Researcher: The target is a carrier domain-containing protein from Desulfobacteraceae bacterium IS3: MSTKAEWTIDILKSLLKLSFVLDAEITEPPPDVDADLGILIKIKDKKSSDGLLVAEMISDLQWKIFDETGELPAIYWNWEKV

The starting design is an 80-residue minibinder: DESPYFYIIDVVVDGDDGEDDVVLLFVVDVSKADKEDLASIRDLYRELRALGFPPFLLAASRSSQAPAQRYVDQILADDD

Folding the sequences together gives this model.
Amino acid sequence: MSTKAEWTIDILKSLLKLSFVLDAEITEPPPDVDADLGILIKIKDKKSSDGLLVAEMISDLQWKIFDETGELPAIYWNWEKV
Amino acid sequence: DESPYFYIIDVVVDGDDGEDDVVLLFVVDVSKADKEDLASIRDLYRELRALGFPPFLLAASRSSQAPAQRYVDQILADDD
Repeated sequence: MSTKAEWTIDILKSLLKLSFVLDAEITEPPPDVDADLGILIKIKDKKSSDGLLVAEMISDLQWKIFDETGELPAIYWNWEKV
Repeated sequence: DESPYFYIIDVVVDGDDGEDDVVLLFVVDVSKADKEDLASIRDLYRELRALGFPPFLLAASRSSQAPAQRYVDQILADDD
């Protein structure tokens, strides 16, 4: 059964497999989003297709976490130009 | 409990080659949806994905404040 620490690590590992992602780190989500977890994704040249790929991956992982734990995490991510 | 805890919006985005793309955004307030609700939403999400429709995105928050536009803006933002 996955804990928050375990699925957070799984999300970061999945993001780091993407060729356009240079790094990913945990952040505080903005207060107006009201999320459980914030992720800052460090990227060199972001395109719209990259954002869609990340969003699909995170969405699939959120449902996997729900399957495993009974809790659906609210996850917000943002980009940082490097 | 006047705000919906789950809804779907169509977001039309400009494609790279001048084709419009459609993003289907599932907006879920996890503070209002119980586990049975979430399971039904998951099943719908997965069914639509299996039919080969456009990208399905999950915007989950702990409030009905609509973060959907924030997610769309972050997805579409370019480095320029």

Where does it sit?

Modeller: Its first helix lies across target W63 and F66, beside acidic D60 and D67. Its third strand runs past target S59 and L72, and its second helix meets L52, Y76 and W77. All structures and binding outcomes here are predictions, not measurements.

Researcher: Is the binder with A60F and R62E predicted to be stronger, weaker or unchanged?

Modeller: Unchanged, so the start remains the working design. F60 only grazes target A74. E62 gives up a salt bridge to target D36 and puts negative charge near D34, which looks unfavorable but brings no clear net cost.

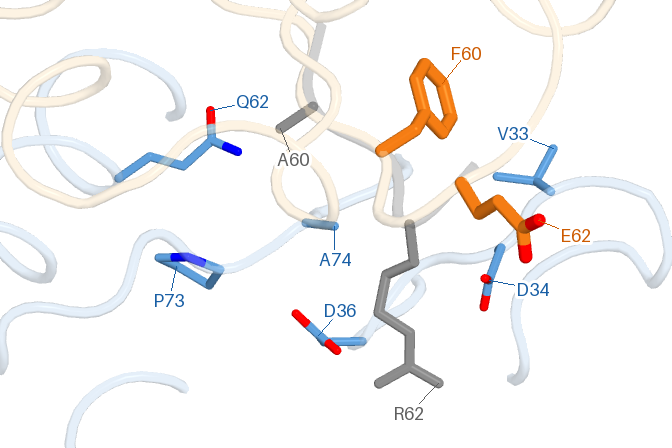
A60F and R62E near target D34, D36 and A74, with old side chains gray, new ones orange and target residues blue. Here and below, any dashes link polar atoms that lie close in one sampled model; the discussion ignores those that don't recur across predictions.

Researcher: True or false: Q74A with I75L weakens binding.

Modeller: False; predicted binding hardly shifts. A74 loses a backbone hydrogen bond to target W79, and L75 leaves target G51, L52 and A55 for W77 and W79. New hydrogen bonds from binder D14 and D16 may compensate.

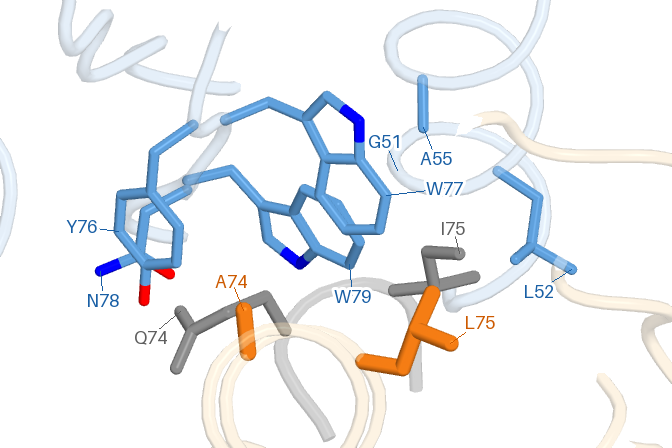
Q74A and I75L beside target L52, W77 and W79.

Researcher: Is Y45F with I75L worth it?

Modeller: Not for binding; no change is expected. F45 still rests against target W63, suggesting that the ring matters more than the hydroxyl. L75 only brushes target G51 and L52.

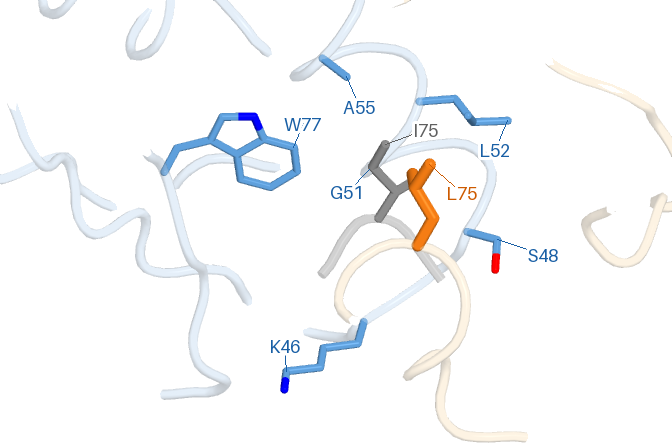
I75L beside target G51, L52 and A55.

Researcher: What affinity change is expected from L57K and D79N?

Modeller: None to speak of. K57 keeps contact with target A55 and trades E56 for W77. N79 gains a hydrogen bond to target S48, but binder Q74 and I75 each lose a backbone bond.

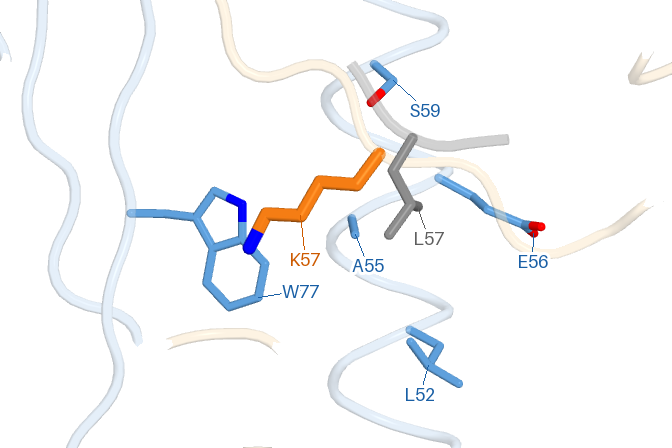
L57K near target A55, E56 and W77.

Researcher: Would you anticipate weaker binding with R42H, Q74V and I75A?

Modeller: Yes, weaker binding is anticipated. Arginine 42 lies along target W63 and F66 and pairs with D67; the shorter histidine keeps only W63. Binder R46 loses its bridge to D67 too. V74 gains contacts, but A75 hardly reaches target G51 and L52. Either shortened side chain, at 42 or 75, could be responsible.

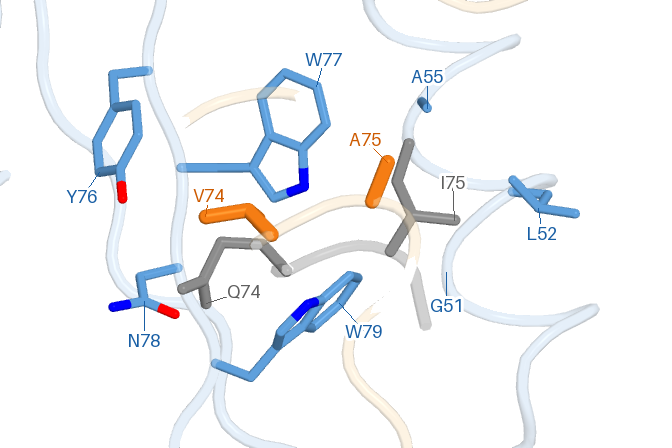
Q74V and I75A beside target L52, Y76 and W79.

Researcher: Classify the predicted effect of R42L with L57E.

Modeller: Sharply decreased, and the binder has no reliable placement, so new contacts are unknown. Leucine cannot form a salt bridge with target D67, and E57 would bring an acid near target E56. Both are plausible costs.

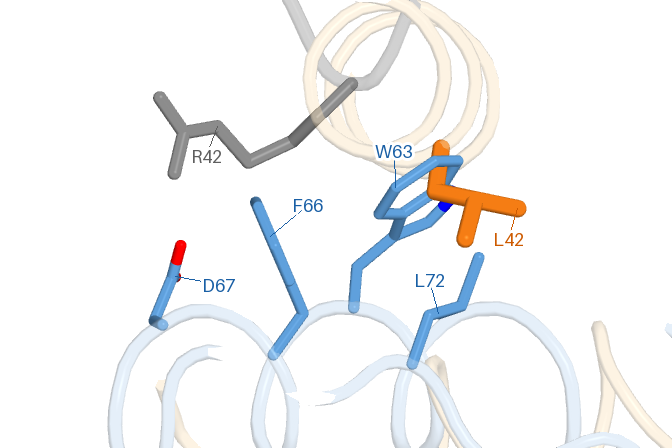
R42L laid onto the earlier design's pose, near target W63, F66 and D67.

Researcher: Which bin for L38E, P55E and L57I: stronger, weaker or no change?

Modeller: Weaker, by prediction. E38 still touches target F66 and L72, but a charge suits that oily surface poorly. E55 sits near the like charge of target E56, and I57 keeps only A55. The blame cannot be divided.

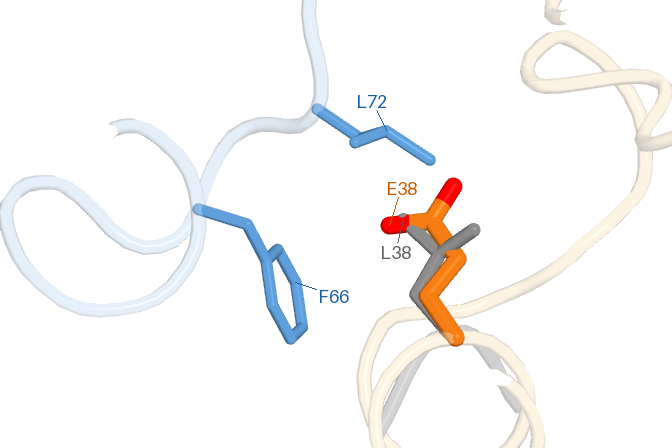
L38E against target F66 and L72.

Researcher: True or false: R49K, A60L and D79N together weaken binding.

Modeller: False, predicted binding strengthens, and this becomes the working design. K49 bridges to both target E56 and D60, where arginine reaches only D60. L60 makes just glancing contacts. Position 79 goes from grazing target K81 to nestling among D45, K46, W79 and K81, hydrogen bonding to K46's backbone. Binder L57 also replaces L58 against target S59. The earlier variant with D79N shows no gain, so that edit alone cannot be credited.

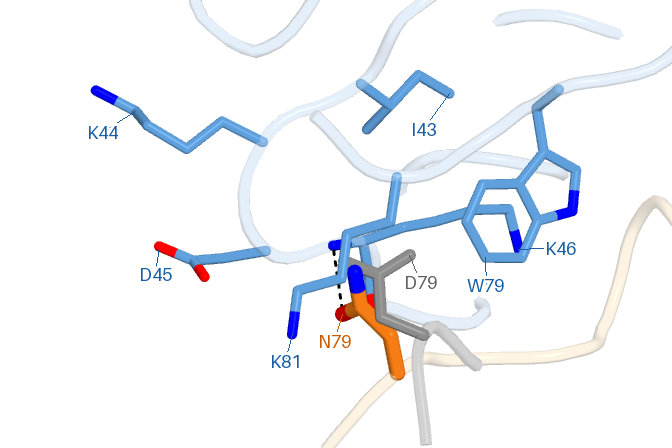
D79N among target D45, K46, W79 and K81.

Researcher: How about I75D with A77I, worth it?

Modeller: Probably not; binding is predicted to fall. Isoleucine 75 covers target G51, L52, A55 and W77, whereas aspartate holds no lasting contact, probably because this nonpolar patch cannot replace the water around a charge. I77 keeps its backbone bond to target K46 but loses W79.

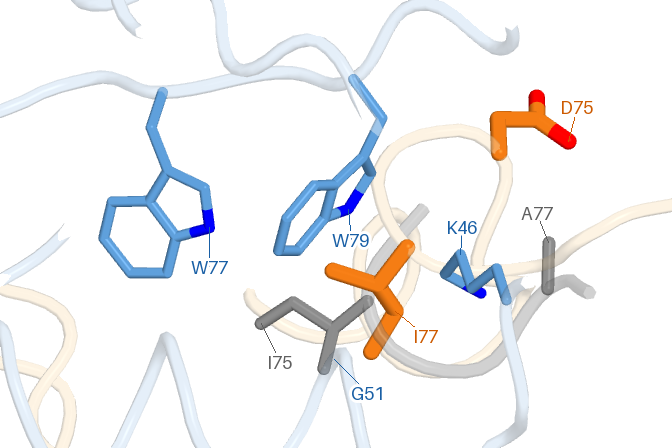
I75D and A77I near target K46, G51, W77 and W79, with the old binder laid onto the new pose.

Researcher: What is the expected affinity change for R42E, L58Q and A77N?

Modeller: A large decrease, with no trustworthy pose. E42 would face target D67 with the same charge, a likely penalty. Q58 replaces a leucine with little target contact, and N77 an alanine against target W79; their shares are unknown.

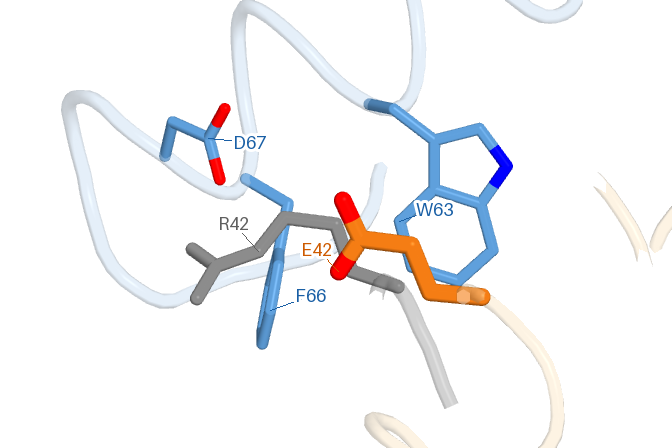
R42E with target W63, F66 and D67.

Researcher: Would you anticipate R42Y, Y45H and A59R binding less well than the working design?

Modeller: Yes, far weaker binding is anticipated. Y42 touches target W63 and D67 but loses F66 and the salt bridge, and binder R46's bridge goes too. H45 keeps target W63 and D60, while R59 loses alanine's contact with L72. Every replacement of R42 accompanies a predicted loss, which suggests its length and charge matter, though it never changes alone.

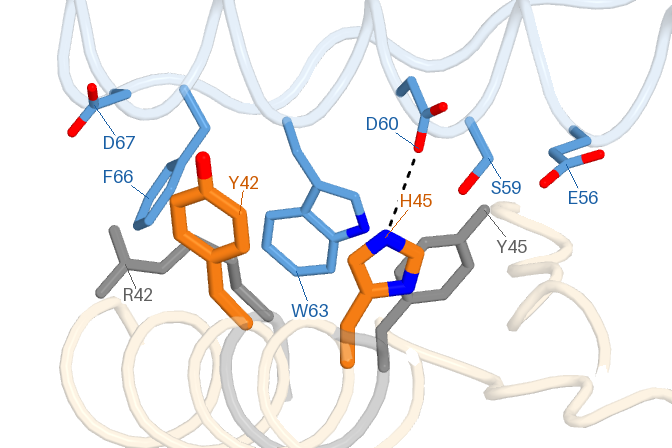
R42Y and Y45H near target D60, W63, F66 and D67.

Researcher: Does V30I with D78S increase, decrease or preserve binding?

Modeller: The prediction is that it preserves it. I30 touches target L72 just as valine does, and S78 stays against target K47. The aspartate's charge appears dispensable.

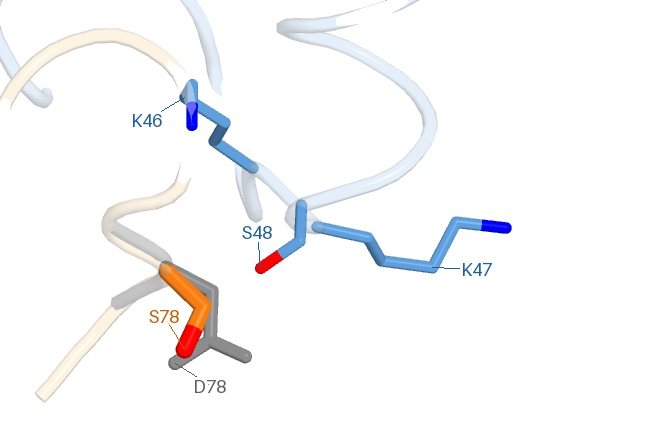
D78S beside target K46, K47 and S48.

Researcher: Sort L38W with I75L: stronger, weaker or no change?

Modeller: A weaker predicted binder. W38 reaches the same target F66 and L72 as leucine, while L75 loses L52, A55 and W77. Since two earlier variants tolerate I75L, tryptophan's bulk is a suspect, though the working design has changed since then.

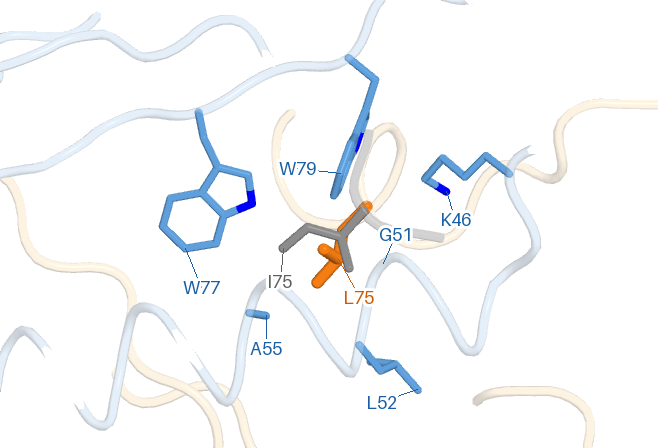
I75L near target K46, G51, L52 and W77.

Researcher: True or false: L58F with A77I makes a weaker binder.

Modeller: True, according to the prediction. F58 gains contact with target Y76, but I77 loses K46 and W79, and binder Q74 and I75 lose backbone bonds. A branched side chain at 77 may unseat this stretch, which would fit both A77I variants.

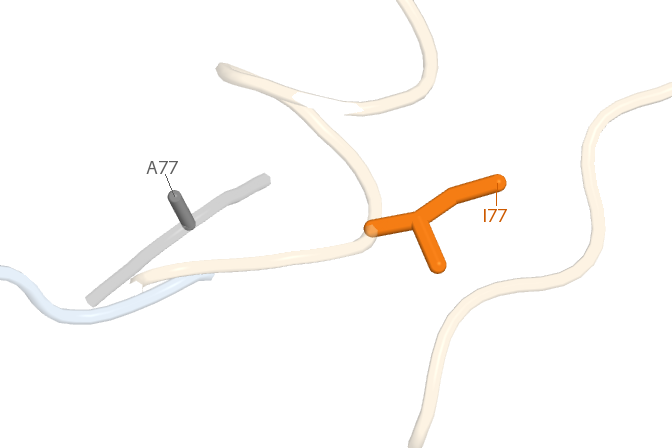
A77I with the old binder laid onto the new pose, and no target residue close enough to draw.

Researcher: Are S61K and D78R worth making?

Modeller: Probably, yes. A gain in binding is predicted, and both join the working design. K61 keeps serine's backbone bond to target D34 and adds a salt bridge to D36, a good match for this acidic loop. R78 only skims target K46, K47 and S48, while binder D80 gains contact with K47. The new bridge is an appealing explanation, but neither edit is isolated.

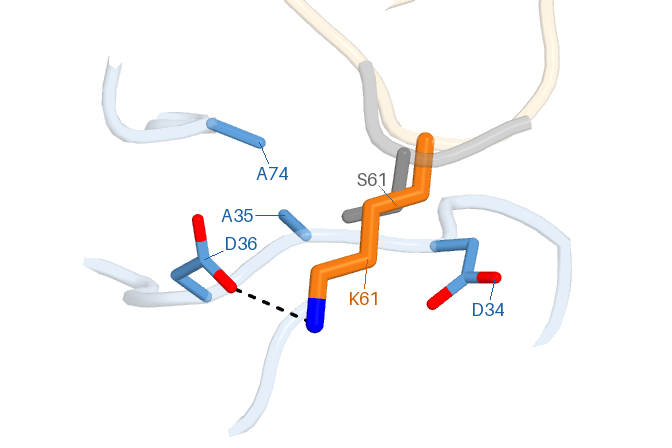
S61K beside target D34, A35 and D36.

Researcher: What should I expect for affinity from D20I, I41V and D80Q?

Modeller: A predicted decrease. Position 20 stays off the interface, and V41 still touches target W63. The clearest loss is at 80: aspartate lies against target D45 and K47 and bonds backbone to backbone with K46, whereas glutamine keeps none of this. The negative charge may help hold the tail near those lysines.

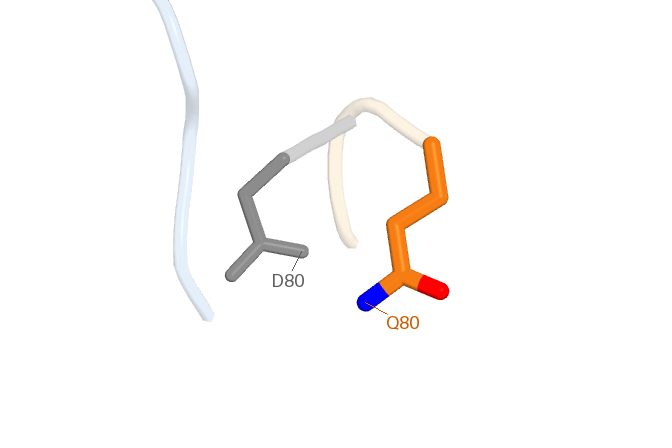
D80Q with the old binder laid onto the new pose, and no target residue near enough to draw.

Researcher: Would you anticipate weaker binding from V30L with Q74N?

Modeller: No, comparable binding is anticipated. L30 adds target A74 to its L72 contact. N74 keeps hydrogen bonds to target N78 and W79 but drops Y76, so the shorter amide seems an adequate substitute.

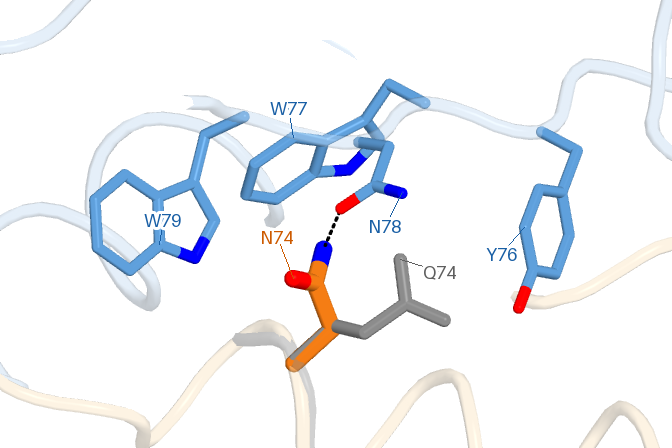
Q74N beside target Y76, N78 and W79.

Researcher: How would you classify predicted binding with I41V, P67D and D80Q?

Modeller: Greatly decreased. V41 keeps target W63, but Q80 again lets go. Binder P67 grazes target D32, V33 and Y76, whereas aspartate there makes no stable contact, and binder R70 loses its bonds to D32 and Y76. Repulsion from target D32, or the loss of proline's rigidity, may explain the steeper fall.

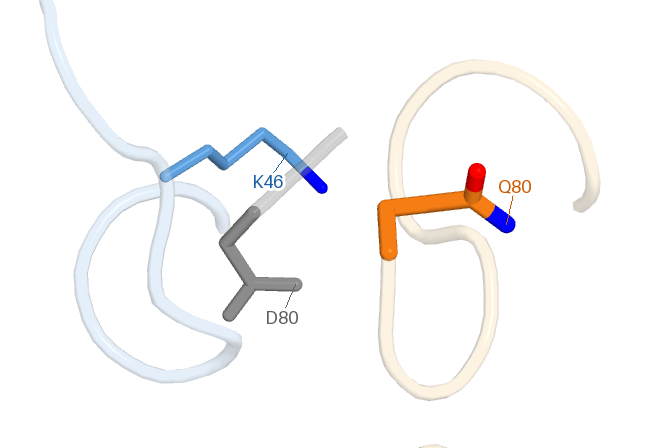
D80Q near target K46, with the old binder laid onto the new pose.

Researcher: Which design is best overall?

Modeller: The one carrying R49K, A60L, S61K, D78R and D79N. Its interface is confidently modelled, and it is predicted to bind far better than the start: DESPYFYIIDVVVDGDDGEDDVVLLFVVDVSKADKEDLASIRDLYRELKALGFPPFLLALKRSSQAPAQRYVDQILARND

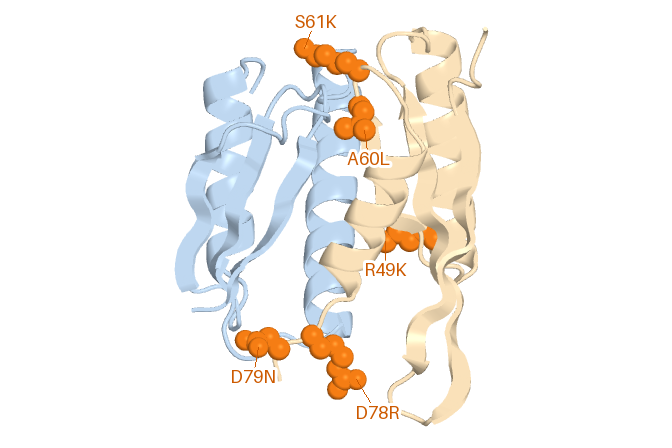
The final complex, with the target pale blue, the binder pale orange and side chains that differ from the start as orange spheres.

Researcher: So what does this target want from a binder?

Modeller: The predictions favor nonpolar contact bordered by positive charge, though edits always come in groups, so single preferences are inferences. On the binder's first helix, that means L38 against target F66 and L72, I41 and an aromatic ring at 45 against W63, and above all R42, spanning W63, F66 and D67. Binder R46, K49, K61 and R70 meet the target's acids.

Along the third strand, they favor binder F56, L57 and a small A59. Toward the end of the chain, they favor a bulky aliphatic residue at 75 against target L52 and W77, then A77, N79 and D80, whose backbones bond to target K46. Binder positions 30 and 74 tolerate conservative swaps.

They disfavor replacing R42, putting charge or extra bulk at 38, shrinking or charging 75, enlarging 77, and the pairing of I41V with D80Q. Acids at binder 55, 57 or 67, near the target's own acids, also appear only in variants predicted to bind more weakly.